Nanobody mutations against the Rop-like protein from Rhizobium

Target, the Rhizobium Rop-like protein: MPSLAQMTGSLHIHNFYIGKLKAKQEQLFESDPELAQLLDNVAEVLSEHAVALTDEIAEMESDD

Starting nanobody, numbered sequentially along the chain: EVQLVESGGGLVQPGGSLTLSCAASGFTLDIFIMAWYRQAPGKKRELVAGIVNVGIAQYADSVKGRFTISRDNAKNSVYLQMNSLRAEDTAVYYCAALGPSPDDPGLFRLYWGQGTLVTVSS

Predicted complex (target, then binder):
């Protein structure tokens, strides 16, 4: 099981790259829509994982 | 000084709708992951919906298609639109925020509101 520090660090990285992927996806929307869709799909997966990690942290706090 | 305050809870009939609000103070929400949790009496607190900083949302299977999480960073607020409410949605709903601590921005902290009660009953 990753430590709280490792999960927190992972969440920081998730937030940073989700932002980068969405910005790049928006730049590519008209010029390369297939790549833009791929970037959107990756941002979605990272967002799902980021919310799952948030819930993992919430579970750890309730366990004391 | 970080504070999350939920509002909008109340009594509603099955099939009805409510909008919950969560107002943040002491920090800006723009880089936070925000979530709504709920806890029914005698049950474990469960994730309902989460939303990342750029607005991509995730939902528990039990609420997909009925609930919508949104954020308005200009108003420092997060919302939960609840439609087609059912008796099993009865719970205290909590706003949660995960993001950088004001004192140590490299460290993420999880902050909780006090909760707002939603009762779905005829």
């Amino acid at each position: 099981m990753p430590s709280l520090a490792q999960m927190t660090g992972s969440l920081h990285i998730h937030n940073f790259y989700i932002g980068k992927l969405k910005a790049k996806q928006e730049q590519l929307f008209e010029s390369d829509p297939e790549l833009a869709q791929l970037l959107d799909n990756v941002a979605e997966v990272l967002s799902e994982h980021a919310v799952a990690l948030t819930d993992e942290i919430a579970e750890m706090e309730s366990d004391d | 000084e970080v504070q999350l305050v939920e509002s909008g809870g109340g009594l509603v009939q099955p099939g009805g709708s409510l909008t919950l609000s969560c107002a943040a103070s002491g920090f800006t929400l723009d880089i936070f992951i925000m979530a709504w949790y709920r806890q029914a009496p005698g049950k474990k607190r469960e994730l309902v919906a989460g939303i990342v900083n750029v607005g991509i949302a995730q939902y528990a299977d039990s609420v997909k298609g009925r609930f919508t999480i949104s954020r308005d960073n200009a108003k420092n607020s997060v919302y939960l639109q609840m439609n087609s409410l059912r008796a099993e949605d009865t719970a205290v709903y909590y706003c949660a925020a995960l993001g950088p601590s004001p004192d140590d921005p490299g460290l993420f902290r999880l902050y909780w509101g006090q909760g707002t009660l939603v009762t779905v009953s005829s």

All structures and binding changes here are computational predictions, and none has been checked by experiment.

1. I56N+Q58N+L98F. In CDR2, I56 lies against target K22, A43, E44 and S47, while Q58 hydrogen-bonds to target E44 and touches S47, E48 and V51. In CDR3, L98 meets target L11, T54 and I57. The mutant ranks worse, so the starting sequence remains the working design. No reliable complex emerges. Lost hydrophobic surface at 56 or crowding at 98 could be responsible.

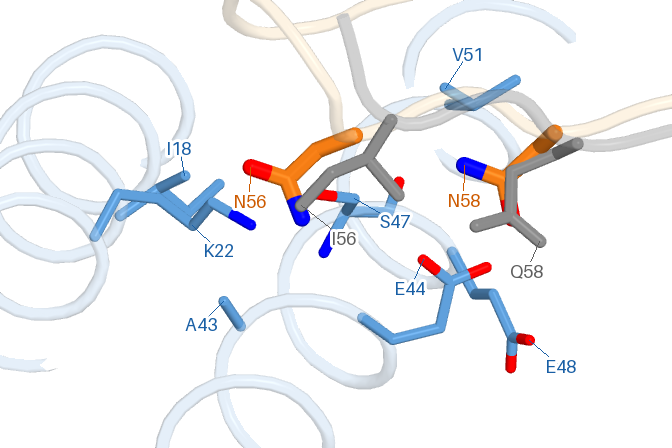
Q58N and I56N near target K22, E44, S47 and V51, with old side chains gray, new ones orange and target residues blue. Each close-up shows one of several predicted models, with close polar atoms joined by dashes; some don't hold up in repeat predictions, and the text doesn't count them.

2. I33K+I51L+V54L. I33 in CDR1 contacts target N15 and A50; in CDR2, I51 grazes target V51 and V54 rests on target K22. Predicted binding is reduced, and the mutations are dropped. The binder's placement is uncertain, though burying a lysine charge beside target A50 is a plausible cost.

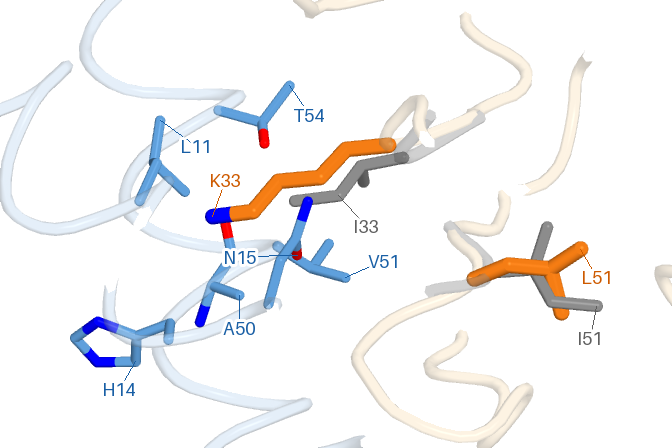
I33K and I51L laid onto the earlier design's pose, near target N15, A50 and V51.

3. L29F+Q58K. L29 in CDR1 has no lasting target contact, and Q58 hydrogen-bonds to target E44. Predicted binding is essentially unchanged, and the working design stays. K58 forms a salt bridge with target E44 and still covers S47, E48 and V51. Target I18 passes from binder V52 to V54, and binder I56 loses target E44. These exchanges may roughly cancel.

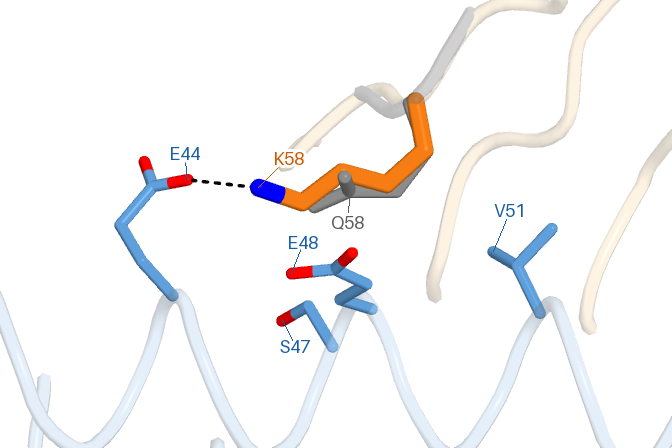
Q58K beside target E44, S47, E48 and V51.

4. D30P+Q58K+G106S. Neither D30 in CDR1 nor G106 in CDR3 touches the target steadily, while Q58 has its hydrogen bond to target E44. This mutant is predicted to bind far better and becomes the working design. K58 contacts only target V51, and S106 brushes target H12. Binder F32 gains target L11, H14 and N15, although binder I33, V52 and L98 lose target N15, I18 and I57, respectively. Proline and the replacement of glycine both restrict backbone motion, which may settle the loops and present the F32 ring. No mutation is isolated, but Q58K brings no evident gain in mutant 3.

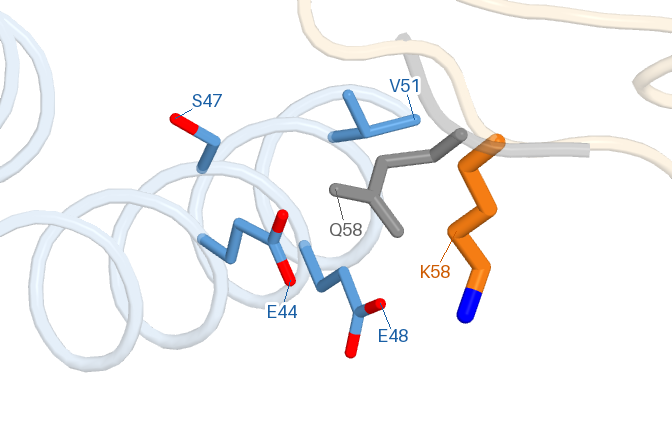
Q58K with target E44, S47, E48 and V51 around it.

5. V54Y+L98F+L110H. V54 touches target I18 and K22, L98 touches target L11 and T54, and L110 in CDR3 covers target I57 and A58. The mutant underperforms badly in silico and is set aside. Its binding geometry is unresolved. Each mutation puts a ring in place of an aliphatic side chain, which may be hard to accommodate against the helices.

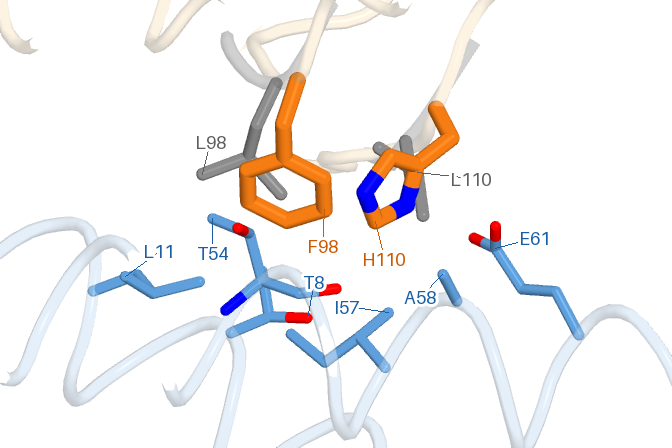
L110H and L98F near target L11, T54, I57 and A58.

6. I56L+L98F+F108S. I56 sits on target A43, E44 and S47, and L98 on target L11 and T54. F108 in CDR3 spans target T8, L11, H12 and N15. The combination is expected to reduce affinity and is not kept. L56 retains its partners, F98 shifts to target T8 and L11, and S108 reaches only target H12, with a hydrogen bond. Binder N53 loses its hydrogen bond to target N15, and L110 loses target I57. Serine probably cannot replace the broad surface of a phenyl ring.

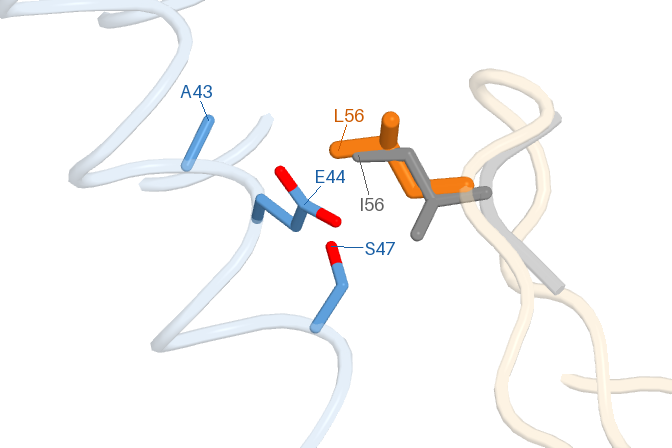
I56L beside target A43, E44 and S47.

7. G50S+V52Y+F108G. In CDR2, G50 lightly touches target V51 and V52 contacts target S47, while F108 covers target T8, L11, H12 and N15. Predicted binding is greatly reduced, leaving the working design in place. There is no dependable pose to inspect. Added bulk in CDR2 may hold the target away just as glycine empties the space the ring filled.

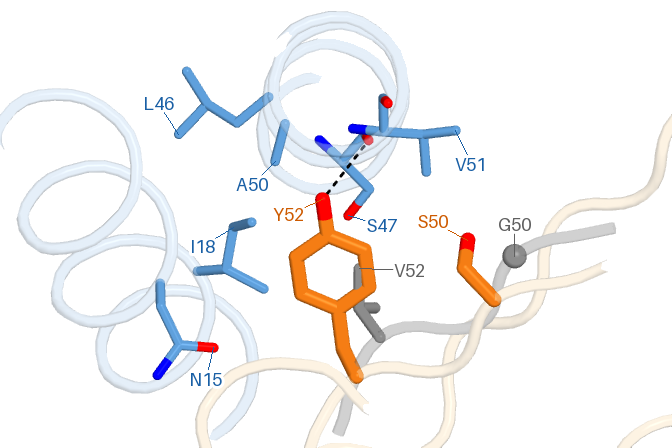
V52Y and G50S near target I18, S47, A50 and V51.

8. P30D+N53V+P105D. P30 makes no steady target contact, N53 in CDR2 hydrogen-bonds to target N15, and P105 in CDR3 skims target H12. The mutant ranks far worse and is discarded. The complex cannot be modelled reliably. Removing the prolines could loosen both loops, and a valine side chain cannot hydrogen-bond, but these effects are not separable here.

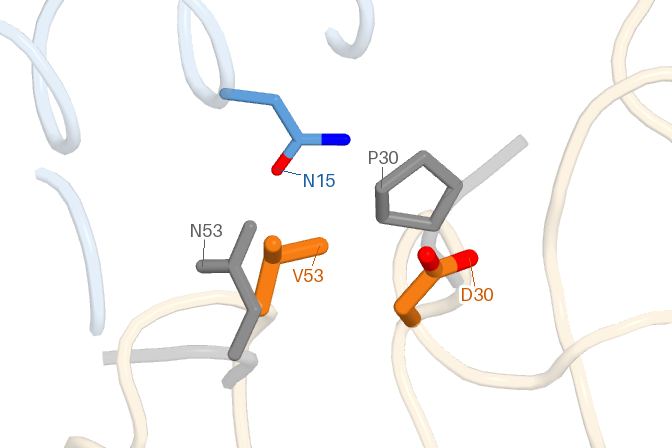
N53V and P30D, shown with target N15.

9. N53D+R109K. N53 hydrogen-bonds to target N15, whereas R109 in CDR3 has no persistent target partner. Predicted binding is improved, and both mutations enter the working design. D53 now only grazes target N15, and K109 makes no steady contact either. The contacts do not explain the gain, and either mutation could be its source.

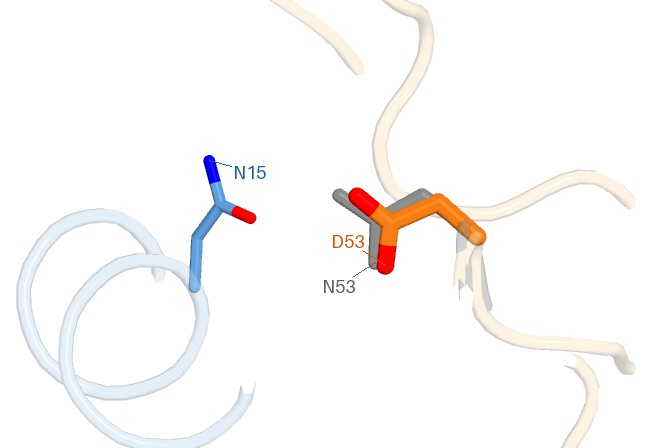
N53D beside target N15.

10. K58L+P105N. K58 lies along target E48 and V51, and P105 just reaches target H12. A large loss of affinity is predicted, so neither mutation is retained. No trustworthy pose results. Leucine removes a positive charge near target E44 and E48, and asparagine may make CDR3 more flexible; either could matter.

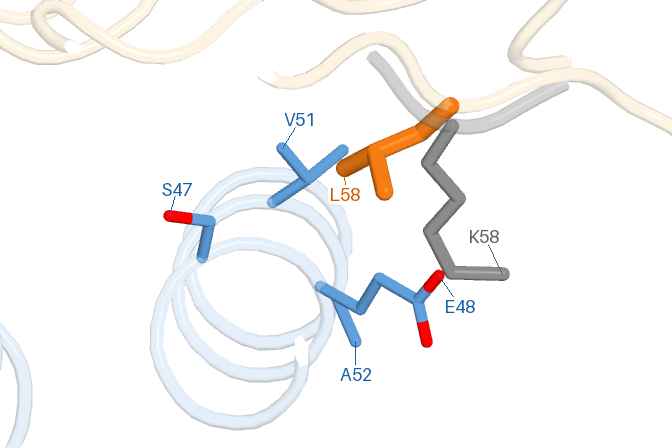
K58L laid onto the earlier design's pose, near target S47, E48 and V51.

11. V52L+D53V. V52 rests against target I18 and S47, and D53 has a marginal contact with target N15. The pair ranks far worse than the working design and is dropped. Both new residues keep those partners, and binder K58 even gains a salt bridge to target E44 and contact with S47, so the contacts leave the loss unexplained. Valine at 53 also appears in mutant 8, hinting that this position prefers a polar residue.

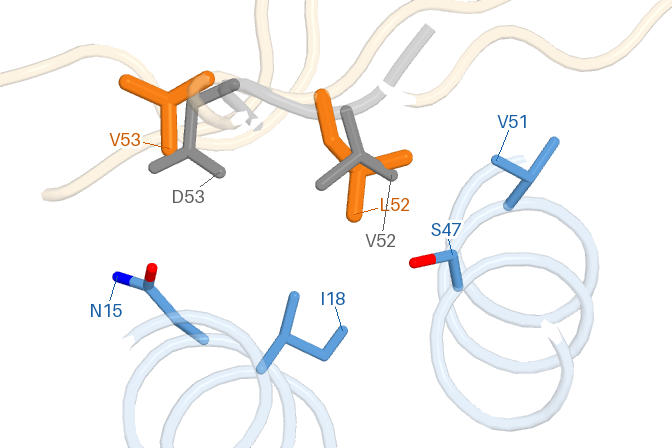
V52L and D53V near target N15, I18 and S47.

12. K58T+L98I. K58 contacts target E48 and V51, and L98 contacts target L11 and T54. The mutant is predicted to bind far worse and is not carried forward. T58 keeps only target V51, I98 keeps the leucine's partners, and framework K44 gains a salt bridge to target E59. Threonine's shorter reach and lack of charge may be the cost, although branching closer to the backbone at 98 could also spoil the fit.

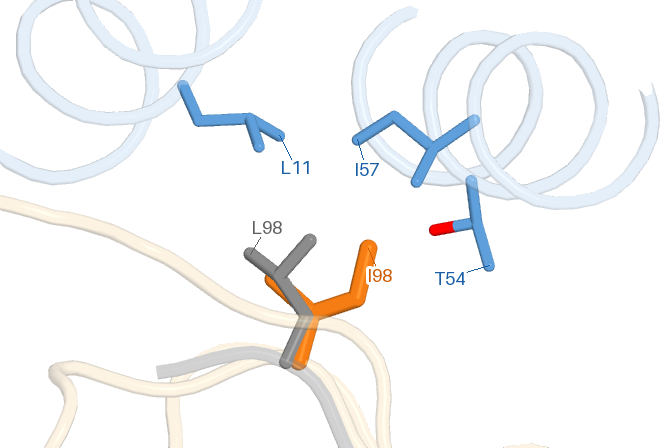
L98I among target L11, T54 and I57.

13. F32I+S106Y+F108G. F32 in CDR1 spreads over target L11, H14, N15, I18 and A50. S106 has a backbone hydrogen bond with target H12, and F108 covers target T8, L11, H12 and N15. Predicted binding falls sharply, and the working design stands. I32 touches only target H12 and N15, Y106 grazes target T8, and G108 makes a backbone hydrogen bond to it. Binder I56 and L107 gain target K22 and A5, but binder I33, V54 and L98 lose target V51, I18 and T54, respectively. Removing both phenyl rings probably unseats the wider interface.

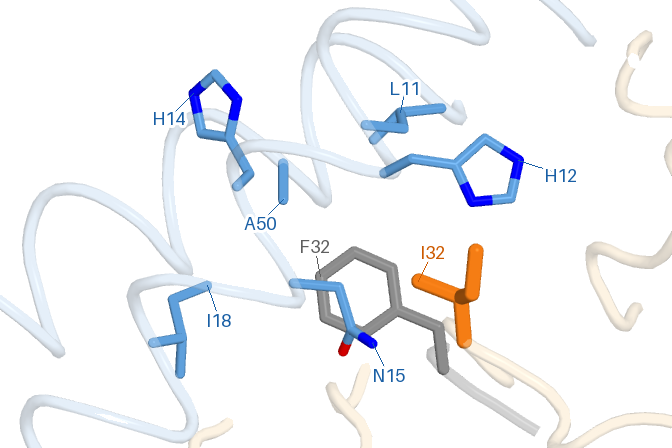
F32I near target L11, H14, N15, I18 and A50.

14. V54A+F108M. V54 leans on target I18 and K22, and F108 on target T8, L11, H12 and N15. The mutant underperforms in silico and is left behind. A54 scarcely reaches the valine's partners, while M108 retains those of the phenylalanine. Thinner packing at 54, a more flexible side chain at 108, or both may account for the decline.

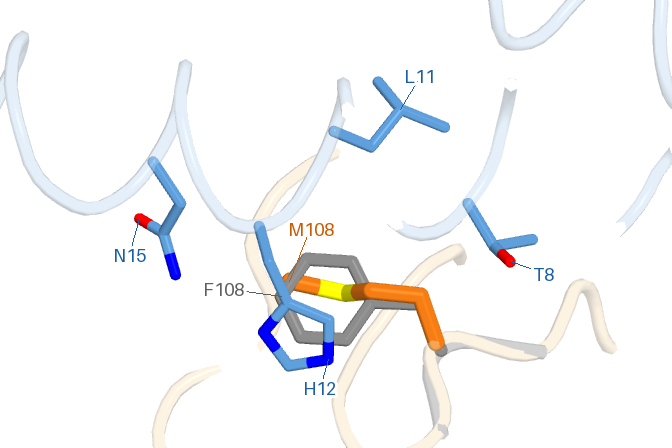
F108M beside target T8, L11, H12 and N15.

15. F32R+K58F. F32 occupies the patch formed by target L11, H14, N15, I18 and A50, and K58 meets target E48 and V51. These mutations are expected to reduce affinity greatly and are rejected. The modelled arrangement is too uncertain to give contacts. A likely mismatch is that charge enters a largely nonpolar patch while leaving an acidic one.

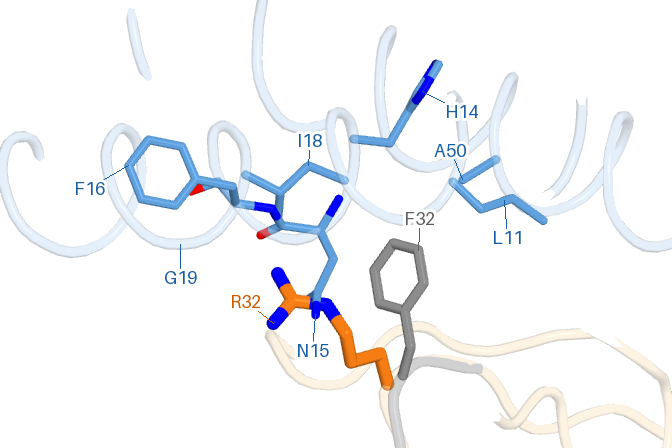
F32R laid onto the earlier design's pose, near target L11, H14, N15 and I18.

16. I56L+K58E. I56 touches target A43, E44 and S47, next to K58 on target E48 and V51. The result ranks far worse, so the working design is retained. No convincing complex is found. Glutamate at 58 would plausibly be repelled by target E44 and E48, though I56L, also present in mutant 6, may contribute.

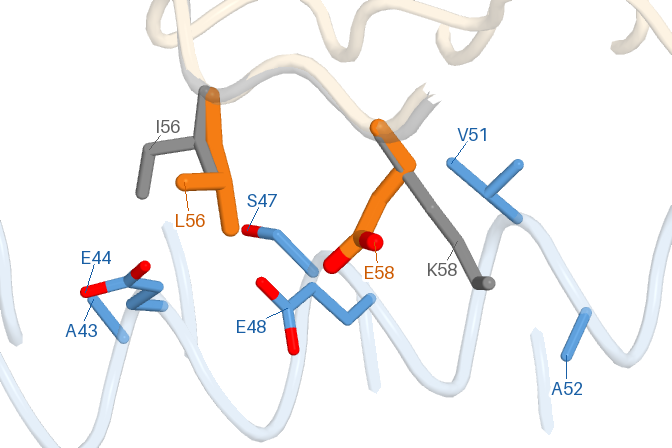
I56L and K58E laid onto the earlier design's pose, near target A43, E44, E48 and V51.

17. I33E+F108T. I33 sits against target A50 and V51, and F108 against target T8, L11, H12 and N15. Predicted binding is much reduced, and neither mutation is adopted. The binder cannot be placed with confidence. Burying a carboxylate against nonpolar side chains is probably costly, and threonine offers much less surface than phenylalanine.

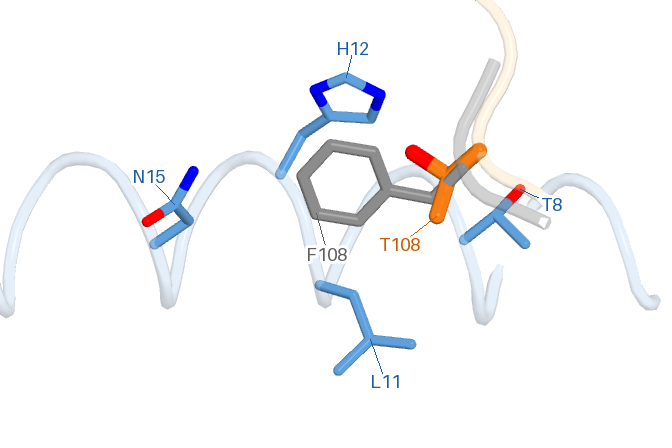
F108T laid onto the earlier design's pose, near target T8, L11, H12 and N15.

18. V52T+L98T+F108H. V52 contacts target I18 and S47, L98 contacts target L11 and T54, and F108 contacts target T8, L11, H12 and N15. The mutant is predicted to bind worse and is not kept. T52 hydrogen-bonds to target S47 but loses I18, and T98 loses target T54. H108 lies against target L11, H12 and N15, with a hydrogen bond to N15 and a backbone-to-backbone one to T8. The backbone bond to target H12 moves from binder S106 to P105, L107 gains target T8, and I56 loses target A43. The new hydrogen bonds apparently do not repay the lost hydrophobic packing.

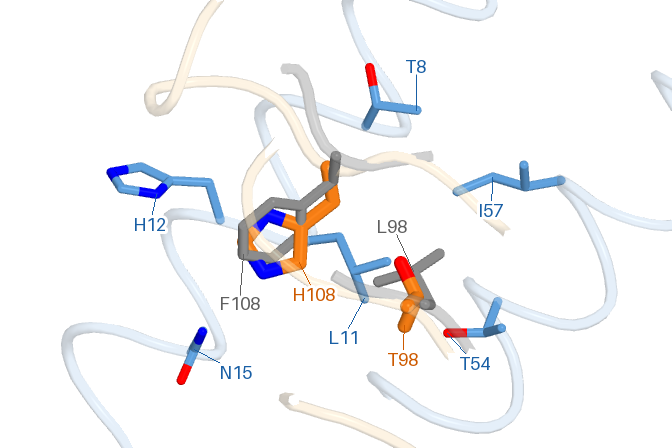
F108H and L98T near target T8, L11, H12, N15 and T54.

The best design overall is mutant 9, which carries D30P+N53D+Q58K+G106S+R109K. It ranks far better than the starting nanobody, and its interface is predicted with confidence.

Final sequence: EVQLVESGGGLVQPGGSLTLSCAASGFTLPIFIMAWYRQAPGKKRELVAGIVDVGIAKYADSVKGRFTISRDNAKNSVYLQMNSLRAEDTAVYYCAALGPSPDDPSLFKLYWGQGTLVTVSS

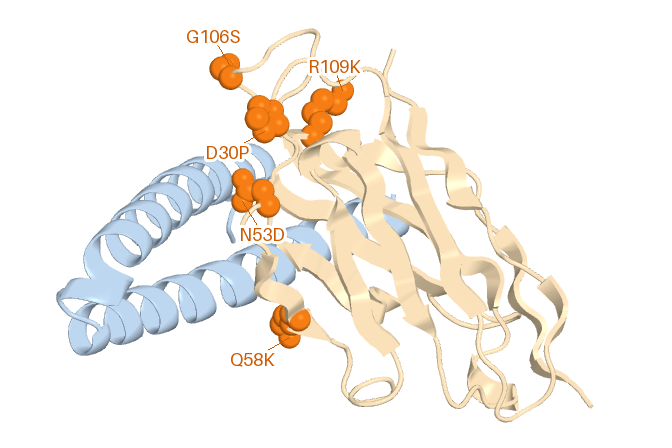
The whole final complex, with the target pale blue, the binder pale orange and side chains that differ from the start as orange spheres.

The predictions favor a binder that lays a closely fitted, mostly hydrophobic surface across this target's helices. Binder F32 and F108 cover the region around target L11 and N15, and every mutant replacing either ranks lower, though always with other mutations present. Aliphatic I33, V52, V54, I56, L98 and L110 extend that surface. In the framework, Y37 and L47 meet target D55 and W112 meets target A58, with hydrogen bonds from Y37 to target D55 and from W112 to target E61.

Around this core, the predictions favor lysine at binder position 58, near the target's glutamates, together with proline at 30 and serine at 106, which may shape the loops. Aspartate at 53 and lysine at 109 are favored as a pair. They disfavor combinations that put charge at 32 or 33, rings at 52, 54 or 98, valine at 53 or small residues at 108, or that replace K58 or P105. An added hydrogen bond or salt bridge is no assurance of better predicted binding, especially when nonpolar packing is given up for it.